# A Nanobody on the Helical Face of a Clostridium Methyltransferase: Mutations at the Interface

The surface covered by this binder is a run of helices and short loops in which greasy side chains lie among charged ones. It belongs to a methylphosphotriester-DNA–protein-cysteine methyltransferase family protein from Clostridium, and the sequence studied may be one domain of it. The binder is a nanobody, which meets the target through its three variable loops, CDR1, CDR2 and CDR3. Structures and outcomes alike are computed, not measured, so experiments might tell a different story.

Target sequence: MILKEEEKWDGVINNDENYDGLFYYGVKTTGIVCKPSCKSKEPLRDNVMFFNSFEEAVDKGFRPCKRCRPDLLTFNPIDELAFKIKELFDSYYSSNIELEEKLNGLGVSQNHMIKVFSDKFGITPVKYINALRIEKALALLENTDDTVINIAFLCGFESTSNFYGFFKKQIGITPSEYRSRL

Starting nanobody sequence: QVQLVESGGGLVQAGGSLRLSCAASGRTFGVYTMGWFRQAPGKEREFVAAINENLDLTYYADSVKGRFTISRDNAKNTVYLQMNSLKPEDTAVYYCAAIRSLLILDFREGSIDYWGQGTQVTVSS

Predicted complex (target, then binder):
Amino acid sequence: MILKEEEKWDGVINNDENYDGLFYYGVKTTGIVCKPSCKSKEPLRDNVMFFNSFEEAVDKGFRPCKRCRPDLLTFNPIDELAFKIKELFDSYYSSNIELEEKLNGLGVSQNHMIKVFSDKFGITPVKYINALRIEKALALLENTDDTVINIAFLCGFESTSNFYGFFKKQIGITPSEYRSRL
Amino acid sequence: QVQLVESGGGLVQAGGSLRLSCAASGRTFGVYTMGWFRQAPGKEREFVAAINENLDLTYYADSVKGRFTISRDNAKNTVYLQMNSLKPEDTAVYYCAAIRSLLILDFREGSIDYWGQGTQVTVSS
């Protein structure tokens, strides 16, 4: 799931439990990572960084908040697996090789991964990954002069014909038409 | 700028049907997920249904599954909510909502980019 930074920030200032496990925030001045529902004092927005996973925050040098214990969001093993799969999709969607390697590292069958993700999030892995790729493509079309061909490969599509067809199906117009209407 | 205009609200007897429309104006094709929320007097606004543009992907709140159907007319950039077997509990102001995201998972109140003005639905017993 792709969340806008404004939505993430709104979740933090409202202590919204519905976002727990979807993202984490670190406070640069304290070096502490929290879950969105944390009841600690509201940080200054300029001091906040967002992370897709607790592990990403630890890799960046942040420590878990002792009040909200973002490191303990493993209470439901099925939900935990679903969020780990989502984290891998969010991080590696543009490289089939890297994504496959990371998914294999989870030690679960492809059928089990599909069922766990689909049951939790209501969308299949394939549809979710393609939506991530198309959203990246929209940003590249808007903000760069890259060719449509290069954008397709940067987003992780293995062929330009698949990209063109899927983009037109999802967006209603071709990538070139989209760019020309900007 | 996207503008959302709801229509089709009104008074209906329990067991009846009503169809809401939400017309979206703007130049952006296929970049918005659209849906419906509702708010009964004195209650929090709640999700009803969502549909991804140009995709056959729909979601419904448990309270309306099997009774409500969301659909879209791509040519008119209009989303419809067909409401059947209406109950007094369905009485609320219904809001059309849009989010600039292709992922249905982002159809949460906090992520909504554009709201309509709302249309009243009243279901009498």

Residues are numbered sequentially along each chain. On the target, Phe121, Tyr128, Ala131, Ile134 and Ile171 supply much of the greasy surface, with Lys86, Lys127, Glu135 and Arg181 among the charged residues around them. In the starting model, the binder's CDR1 lay near target residues Ile171 to Arg181, CDR2 near Ile123 and Gln170, and CDR3 along the helices between. Each trial below altered the baseline, meaning the best design so far.

## Trial 1: Leu103→Asp and Gly110→Asp

In the Leu103→Asp, Gly110→Asp variant, the predicted interaction with the target was weakened, and the baseline stayed as it was. Both positions are in CDR3. The binder's Leu103 had rested on target residues Met1, Tyr128 and Ala131, while Gly110 lightly touched Glu7 and Tyr19. The variant could not be placed reliably, so its new contacts are unknown. A likely factor is that a charged aspartate suits the greasy surroundings of position 103 poorly, though the two mutations were not separated.

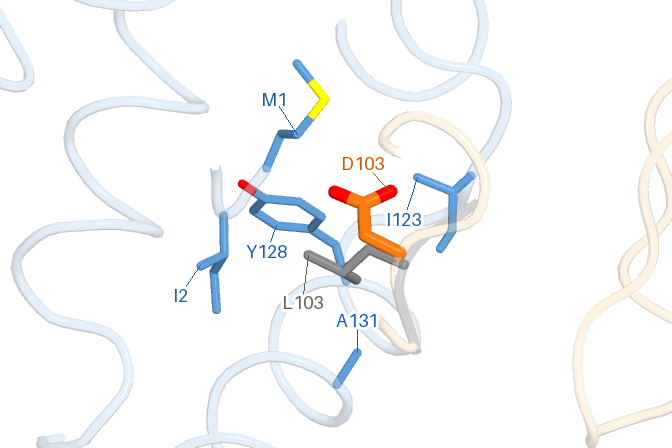
Binder mutation Leu103→Asp, laid onto the earlier design's pose, with target residues Met1, Ile2, Ile123, Tyr128 and Ala131; the old side chain is gray, the new one orange and the target's residues blue. In every panel, a dashed line is a polar contact in that particular model; the description keeps to bonds found in a majority of the models.

## Trial 2: Leu55→Tyr

As a result of Leu55→Tyr, predicted affinity decreased, and the mutation was not kept. Leu55, in CDR2, had lain against the target's Gln170. Tyrosine is larger and carries a polar hydroxyl, but the model gave no dependable position for it. The contacts therefore leave the loss unexplained.

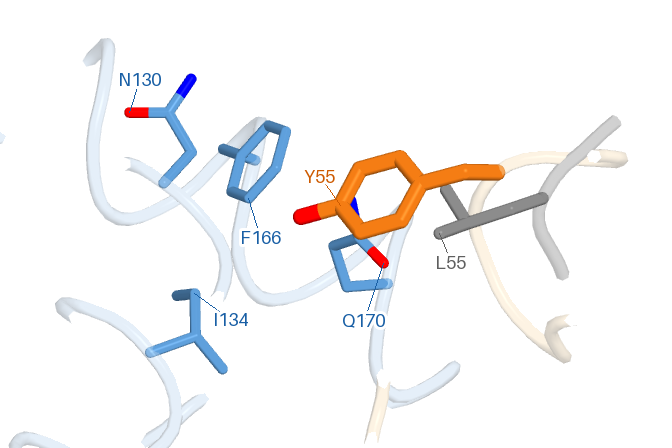
Binder mutation Leu55→Tyr, laid onto the earlier design's pose, near target residues Asn130, Ile134, Phe166 and Gln170.

## Trial 3: Leu57→Ile

What was modeled here was Leu57→Ile, and it appeared to enhance binding to the target; the variant became the new baseline. In CDR2, Leu57 had packed against the target's Ile123. Ile57 kept that contact and added Lys127. Elsewhere, the side chain of the binder's Arg27 gained a hydrogen bond to the backbone of the target's Arg181. Leucine and isoleucine are equally greasy and equal in size, so the gain probably reflects shape: the branch nearer the backbone may suit this spot better.

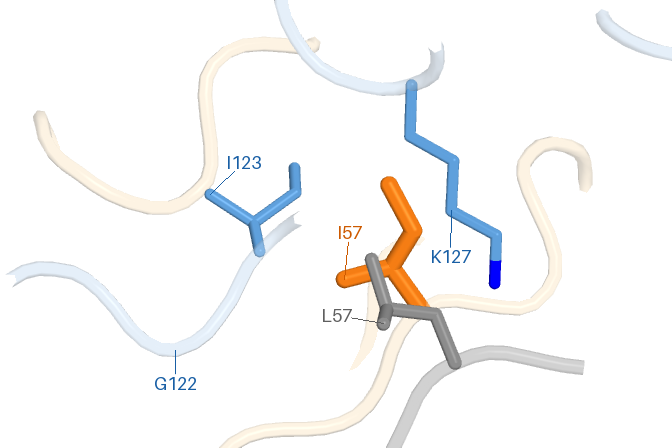
Binder mutation Leu57→Ile beside target residues Gly122, Ile123 and Lys127.

## Trial 4: Phe29→Leu and Leu105→Ile

For Phe29→Leu with Leu105→Ile against the baseline, the predicted advantage in binding went to the baseline, by a wide margin. The baseline was retained. Phe29, in CDR1, had packed on the target's Ile173, Tyr178 and Arg181; Leu105, in CDR3, on Lys86, Phe121 and Tyr128. Neither replacement could be located with confidence. Both remain greasy, so a change in polarity cannot account for the drop, and the pair does not show which position mattered more.

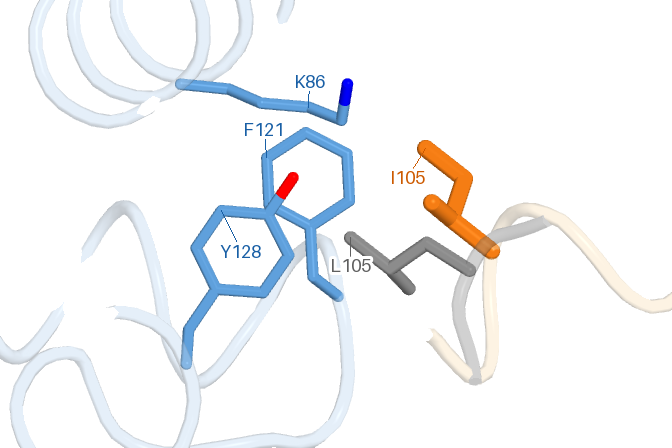
Binder mutation Leu105→Ile, laid onto the earlier design's pose, with target residues Lys86, Phe121 and Tyr128.

## Trial 5: Arg100→Met and Leu103→Trp

According to the prediction, the Arg100→Met, Leu103→Trp variant bound the target far worse than the baseline, which remained in place. Arg100, in CDR3, had formed a salt bridge with the target's Glu142 and a hydrogen bond to Tyr178. Uncharged methionine cannot make that salt bridge. Leu103 had packed on Ala131 and Leu132, where tryptophan's bulk may have been hard to accommodate. With no trustworthy pose for the variant, the two effects cannot be apportioned.

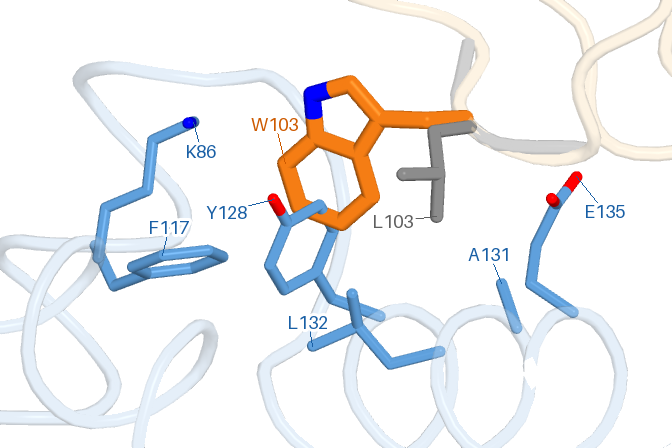
Binder mutation Leu103→Trp, laid onto the earlier design's pose, near target residues Lys86, Phe117, Tyr128, Ala131, Leu132 and Glu135.

## Trial 6: Leu102→His

Summed up in a word, the prediction for Leu102→His was "worse", and by a large margin; the baseline did not change. Leu102, in CDR3, had packed on the target's Ile134, Glu135 and Ile171, while its backbone made a hydrogen bond to Glu135. The new contacts could not be resolved. Histidine is more polar than leucine, which probably suits the two isoleucines less well. As a lone mutation, this result points directly to position 102.

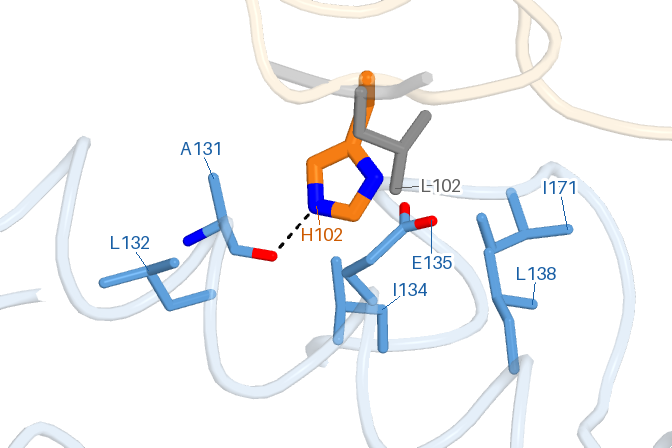
Binder mutation Leu102→His among target residues Ala131, Leu132, Ile134, Glu135, Leu138 and Ile171.

## Trial 7: Arg27→Lys, Phe29→Tyr and Leu102→Lys

In the Arg27→Lys, Phe29→Tyr, Leu102→Lys variant, the predicted interaction with the target was greatly weakened, and none of the three mutations was carried forward. In CDR1, the side chain of Arg27 had bonded to the backbone of the target's Arg181, and Phe29 had packed on Ile173, Tyr178 and Arg181. In CDR3, Leu102 still sat against Ile134, Glu135 and Ile171. The variant's own contacts remain uncertain. Lysine places a charge where leucine had met greasy residues, a plausible contributor, but the shares cannot be divided.

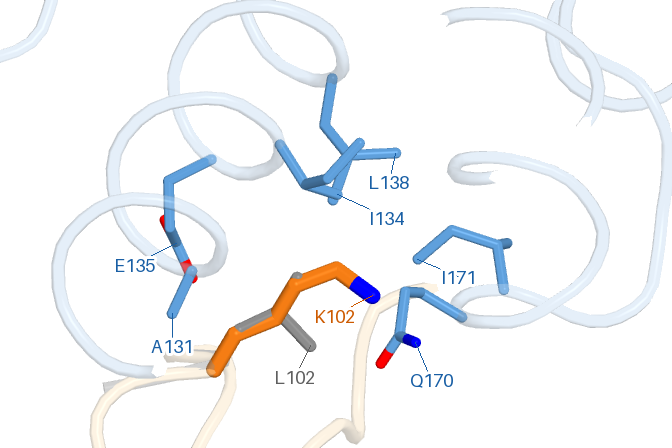
Binder mutation Leu102→Lys, laid onto the earlier design's pose, with target residues Ala131, Ile134, Glu135, Leu138, Gln170 and Ile171.

## Trial 8: Gly30→Arg and Leu102→Phe

As a result of Gly30→Arg with Leu102→Phe, predicted affinity decreased, and the baseline held. Gly30, in CDR1, had made only slight contact with the target's Gln170 and Ile171. Phenylalanine at 102 keeps the greasy character of leucine but is larger, so size may be part of the problem there. No firm pose emerged, and this trial alone cannot separate it from the arginine.

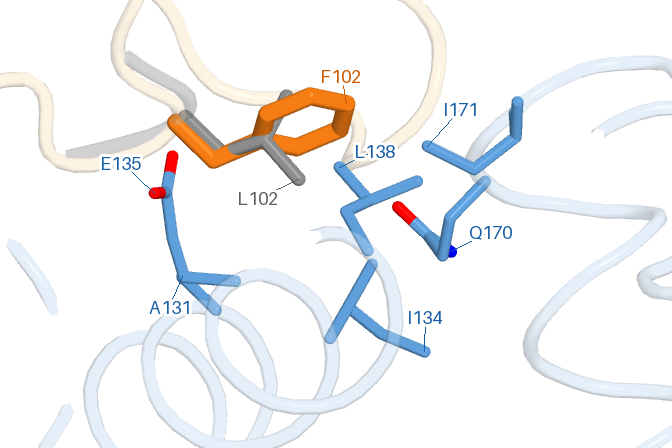
Binder mutation Leu102→Phe, laid onto the earlier design's pose, near target residues Ala131, Ile134, Glu135, Leu138, Gln170 and Ile171.

## Trial 9: Asn52→Gln and Ile99→Arg

What was modeled here was Asn52→Gln with Ile99→Arg, and the pair appeared to enhance binding to the target, so it became the new baseline. Neither original residue, Asn52 in CDR2 or Ile99 in CDR3, had a steady contact. Gln52 lightly touched the target's Gln170; Arg99 still reached nothing consistently. The binder's Leu55 gained packing on Phe166 and Lys169, while Arg27 lost its hydrogen bond to Arg181 and Leu102 its packing on Glu135. The wider cover by Leu55 may have helped, but the contacts do not assign the gain to either mutation.

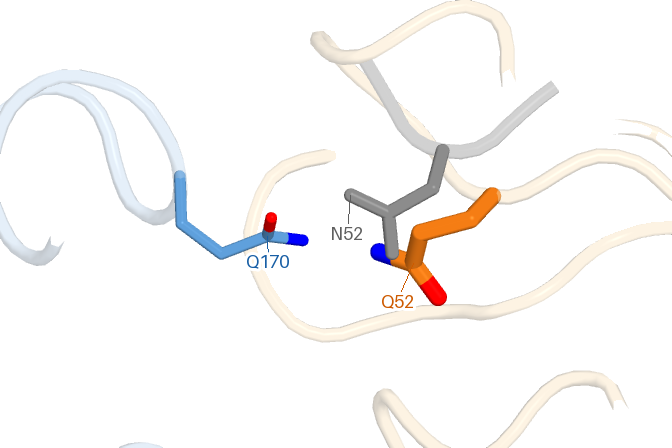
Binder mutation Asn52→Gln beside target residue Gln170.

## Trial 10: Phe29→Tyr, Gly30→Arg and Leu105→Trp

For Phe29→Tyr, Gly30→Arg and Leu105→Trp against the baseline, the predicted advantage in binding lay heavily with the baseline, which stayed. In this baseline Phe29 had no steady contact, and Gly30 only brushed the target's Gln170 and Ile171. Leu105 packed on Lys86, Phe121 and Tyr128. Tryptophan is much bulkier than leucine and may not have fitted there, but the variant had no reliable pose and the three mutations came together.

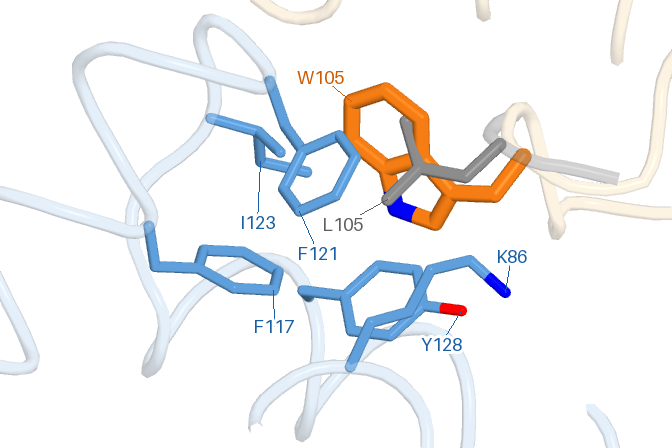
Binder mutation Leu105→Trp, laid onto the earlier design's pose, with target residues Lys86, Phe117, Phe121, Ile123 and Tyr128.

## Trial 11: Val31→Ile, Arg100→Lys and Leu102→Ile

According to the prediction, the Val31→Ile, Arg100→Lys, Leu102→Ile variant bound the target better than the baseline, and it took over that role. In CDR1, Ile31 kept Val31's contact with the target's Ile171 and added Leu138. In CDR3, Ile102 packed on Ala131, Ile134, Glu135 and Gln170, giving up Ile171 but keeping the backbone hydrogen bond to Glu135. Lys100 lost Arg100's links to Glu142 and Tyr178, and Leu55 lost Phe166. Added greasy contact at 31 and 102 may have outweighed these losses, though no single mutation can claim the gain.

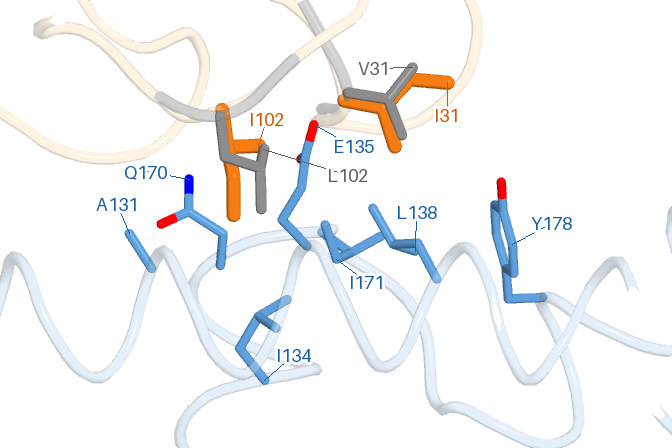
Binder mutations Val31→Ile and Leu102→Ile among target residues Ala131, Ile134, Glu135, Leu138, Gln170, Ile171 and Tyr178.

## Trial 12: Tyr59→Trp

Summed up in a word, the prediction for Tyr59→Trp was "worse", and the baseline kept its tyrosine. Tyr59, in CDR2, had packed on the target's Phe121. Trp59 made only light contact with Phe121 and Lys120. The larger aromatic ring apparently fitted this spot less well.

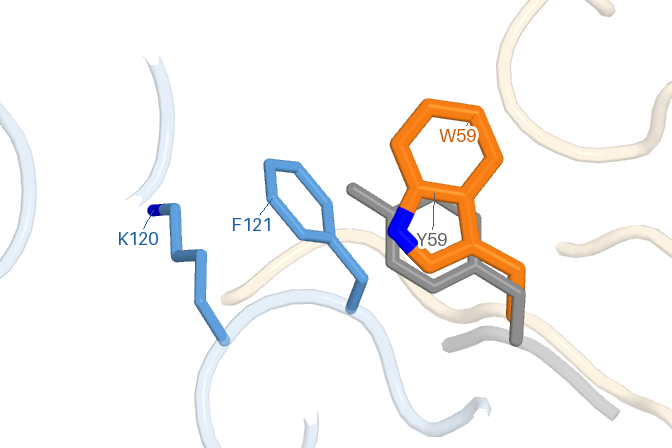
Binder mutation Tyr59→Trp near target residues Lys120 and Phe121.

## Trial 13: Ser101→Gly and Leu105→Trp

In the Ser101→Gly, Leu105→Trp variant, the predicted interaction with the target was weakened, and the baseline was kept. Both positions are in CDR3. Ser101 had a hydrogen bond to the target's Glu135, which Gly101 reduced to a light touch. Trp105 kept packing on Ile123 and Tyr128 and gained a side-chain hydrogen bond to the backbone of Phe121, but lost Lys86. The whole pose shifted: Arg99 formed a salt bridge with Glu135, while Leu55 lost Lys169 and Ile57 lost both Ile123 and Lys127. The lost CDR2 packing may explain the decline, whichever mutation caused it.

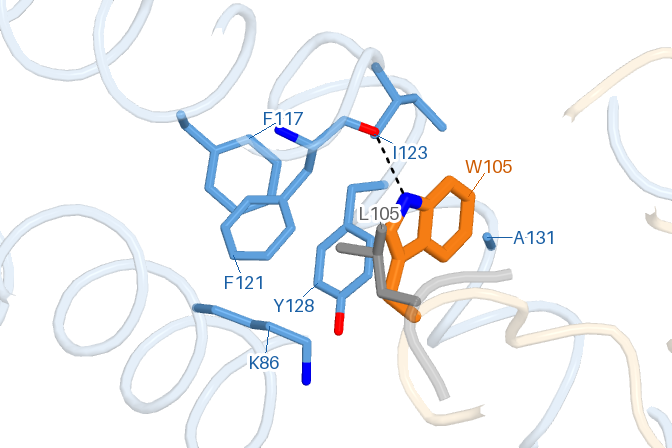
Binder mutation Leu105→Trp with target residues Lys86, Phe117, Phe121, Ile123, Tyr128 and Ala131.

## Trial 14: Phe29→Tyr, Ile102→His and Leu105→Trp

As a result of Phe29→Tyr, Ile102→His and Leu105→Trp, predicted affinity decreased sharply, and the baseline stood. Phe29 had packed on the target's Ile173 and Arg181, Ile102 on Ala131, Ile134, Glu135 and Gln170, and Leu105 on Lys86, Phe121, Ile123 and Tyr128. The replacements had no dependable placement. Polar histidine again replaced a greasy residue at 102, a likely but unisolated part of the loss.

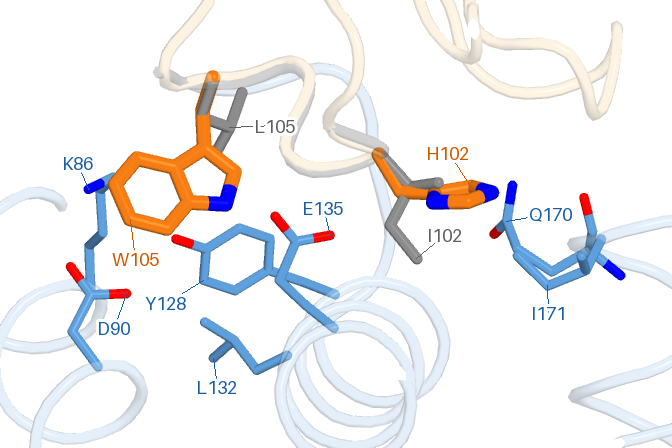
Binder mutations Ile102→His and Leu105→Trp, laid onto the earlier design's pose, near target residues Lys86, Asp90, Tyr128, Leu132, Glu135, Gln170 and Ile171.

## Trial 15: Gly30→Arg

What was modeled here was Gly30→Arg alone, and it appeared to impair binding to the target; the baseline kept its glycine. Gly30 had shared a backbone-to-backbone hydrogen bond with the target's Ile171. Arg30 packed on Ile171 and Gly172 instead, and Ile57 lost its contact with Lys127. The bulky side chain probably disturbed a close approach that glycine allows.

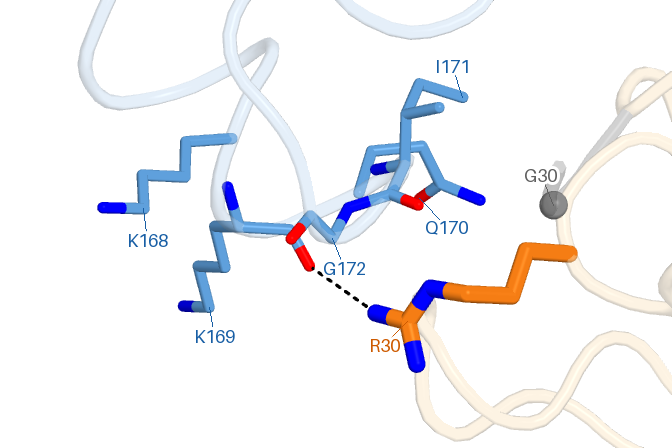
Binder mutation Gly30→Arg, with the old binder laid onto the new pose, near target residues Lys168, Lys169, Gln170, Ile171 and Gly172.

## The Best Design and What This Target Wants

The best design was the baseline left by Trial 11, carrying Val31→Ile, Asn52→Gln, Leu57→Ile, Ile99→Arg, Arg100→Lys and Leu102→Ile. It was predicted to bind far better than the starting nanobody, with moderate confidence in its modelled interface.

Best design sequence: QVQLVESGGGLVQAGGSLRLSCAASGRTFGIYTMGWFRQAPGKEREFVAAIQENLDITYYADSVKGRFTISRDNAKNTVYLQMNSLKPEDTAVYYCAARKSILILDFREGSIDYWGQGTQVTVSS

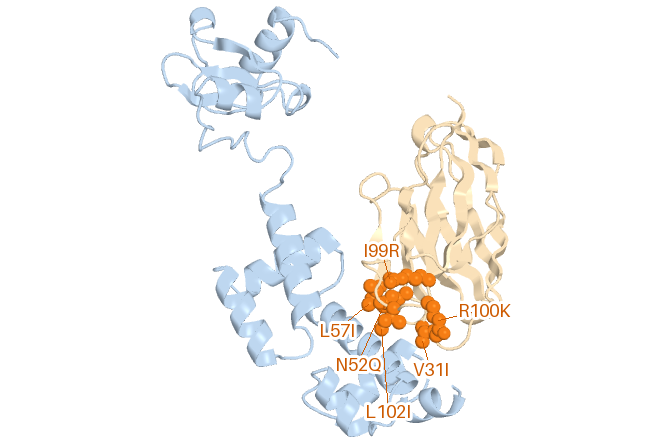
The whole final complex, with the target in pale blue, the binder in pale orange and the side chains that differ from the start as orange spheres.

The predictions favor a binder that lays compact, greasy side chains over the target's helices. Position 102 is the clearest case: histidine alone was costly, lysine and phenylalanine fell within losing combinations, and isoleucine belonged to a winning one. Isoleucine at 57 was favored on its own evidence, and at 31 only as part of a group.

Leucine is the safer choice at 55, where tyrosine alone did worse. It also looks preferable at 103 and 105, though every replacement there came with other mutations. The same caution applies to phenylalanine at 29. Tyrosine at 59 was favored over tryptophan, and glycine at 30 over arginine, both in single-mutation trials.

Polar contacts support this greasy core: in the final model, Ser101 bonds to the target's Glu135, Asn54 to the backbone of Gln170, and Asp106 pairs with Lys86. The salt bridge from position 100 to Glu142 seems dispensable, since it was absent from the best design. What the predictions advise against is charge or added polarity at 102, and extra bulk at 30 and 59.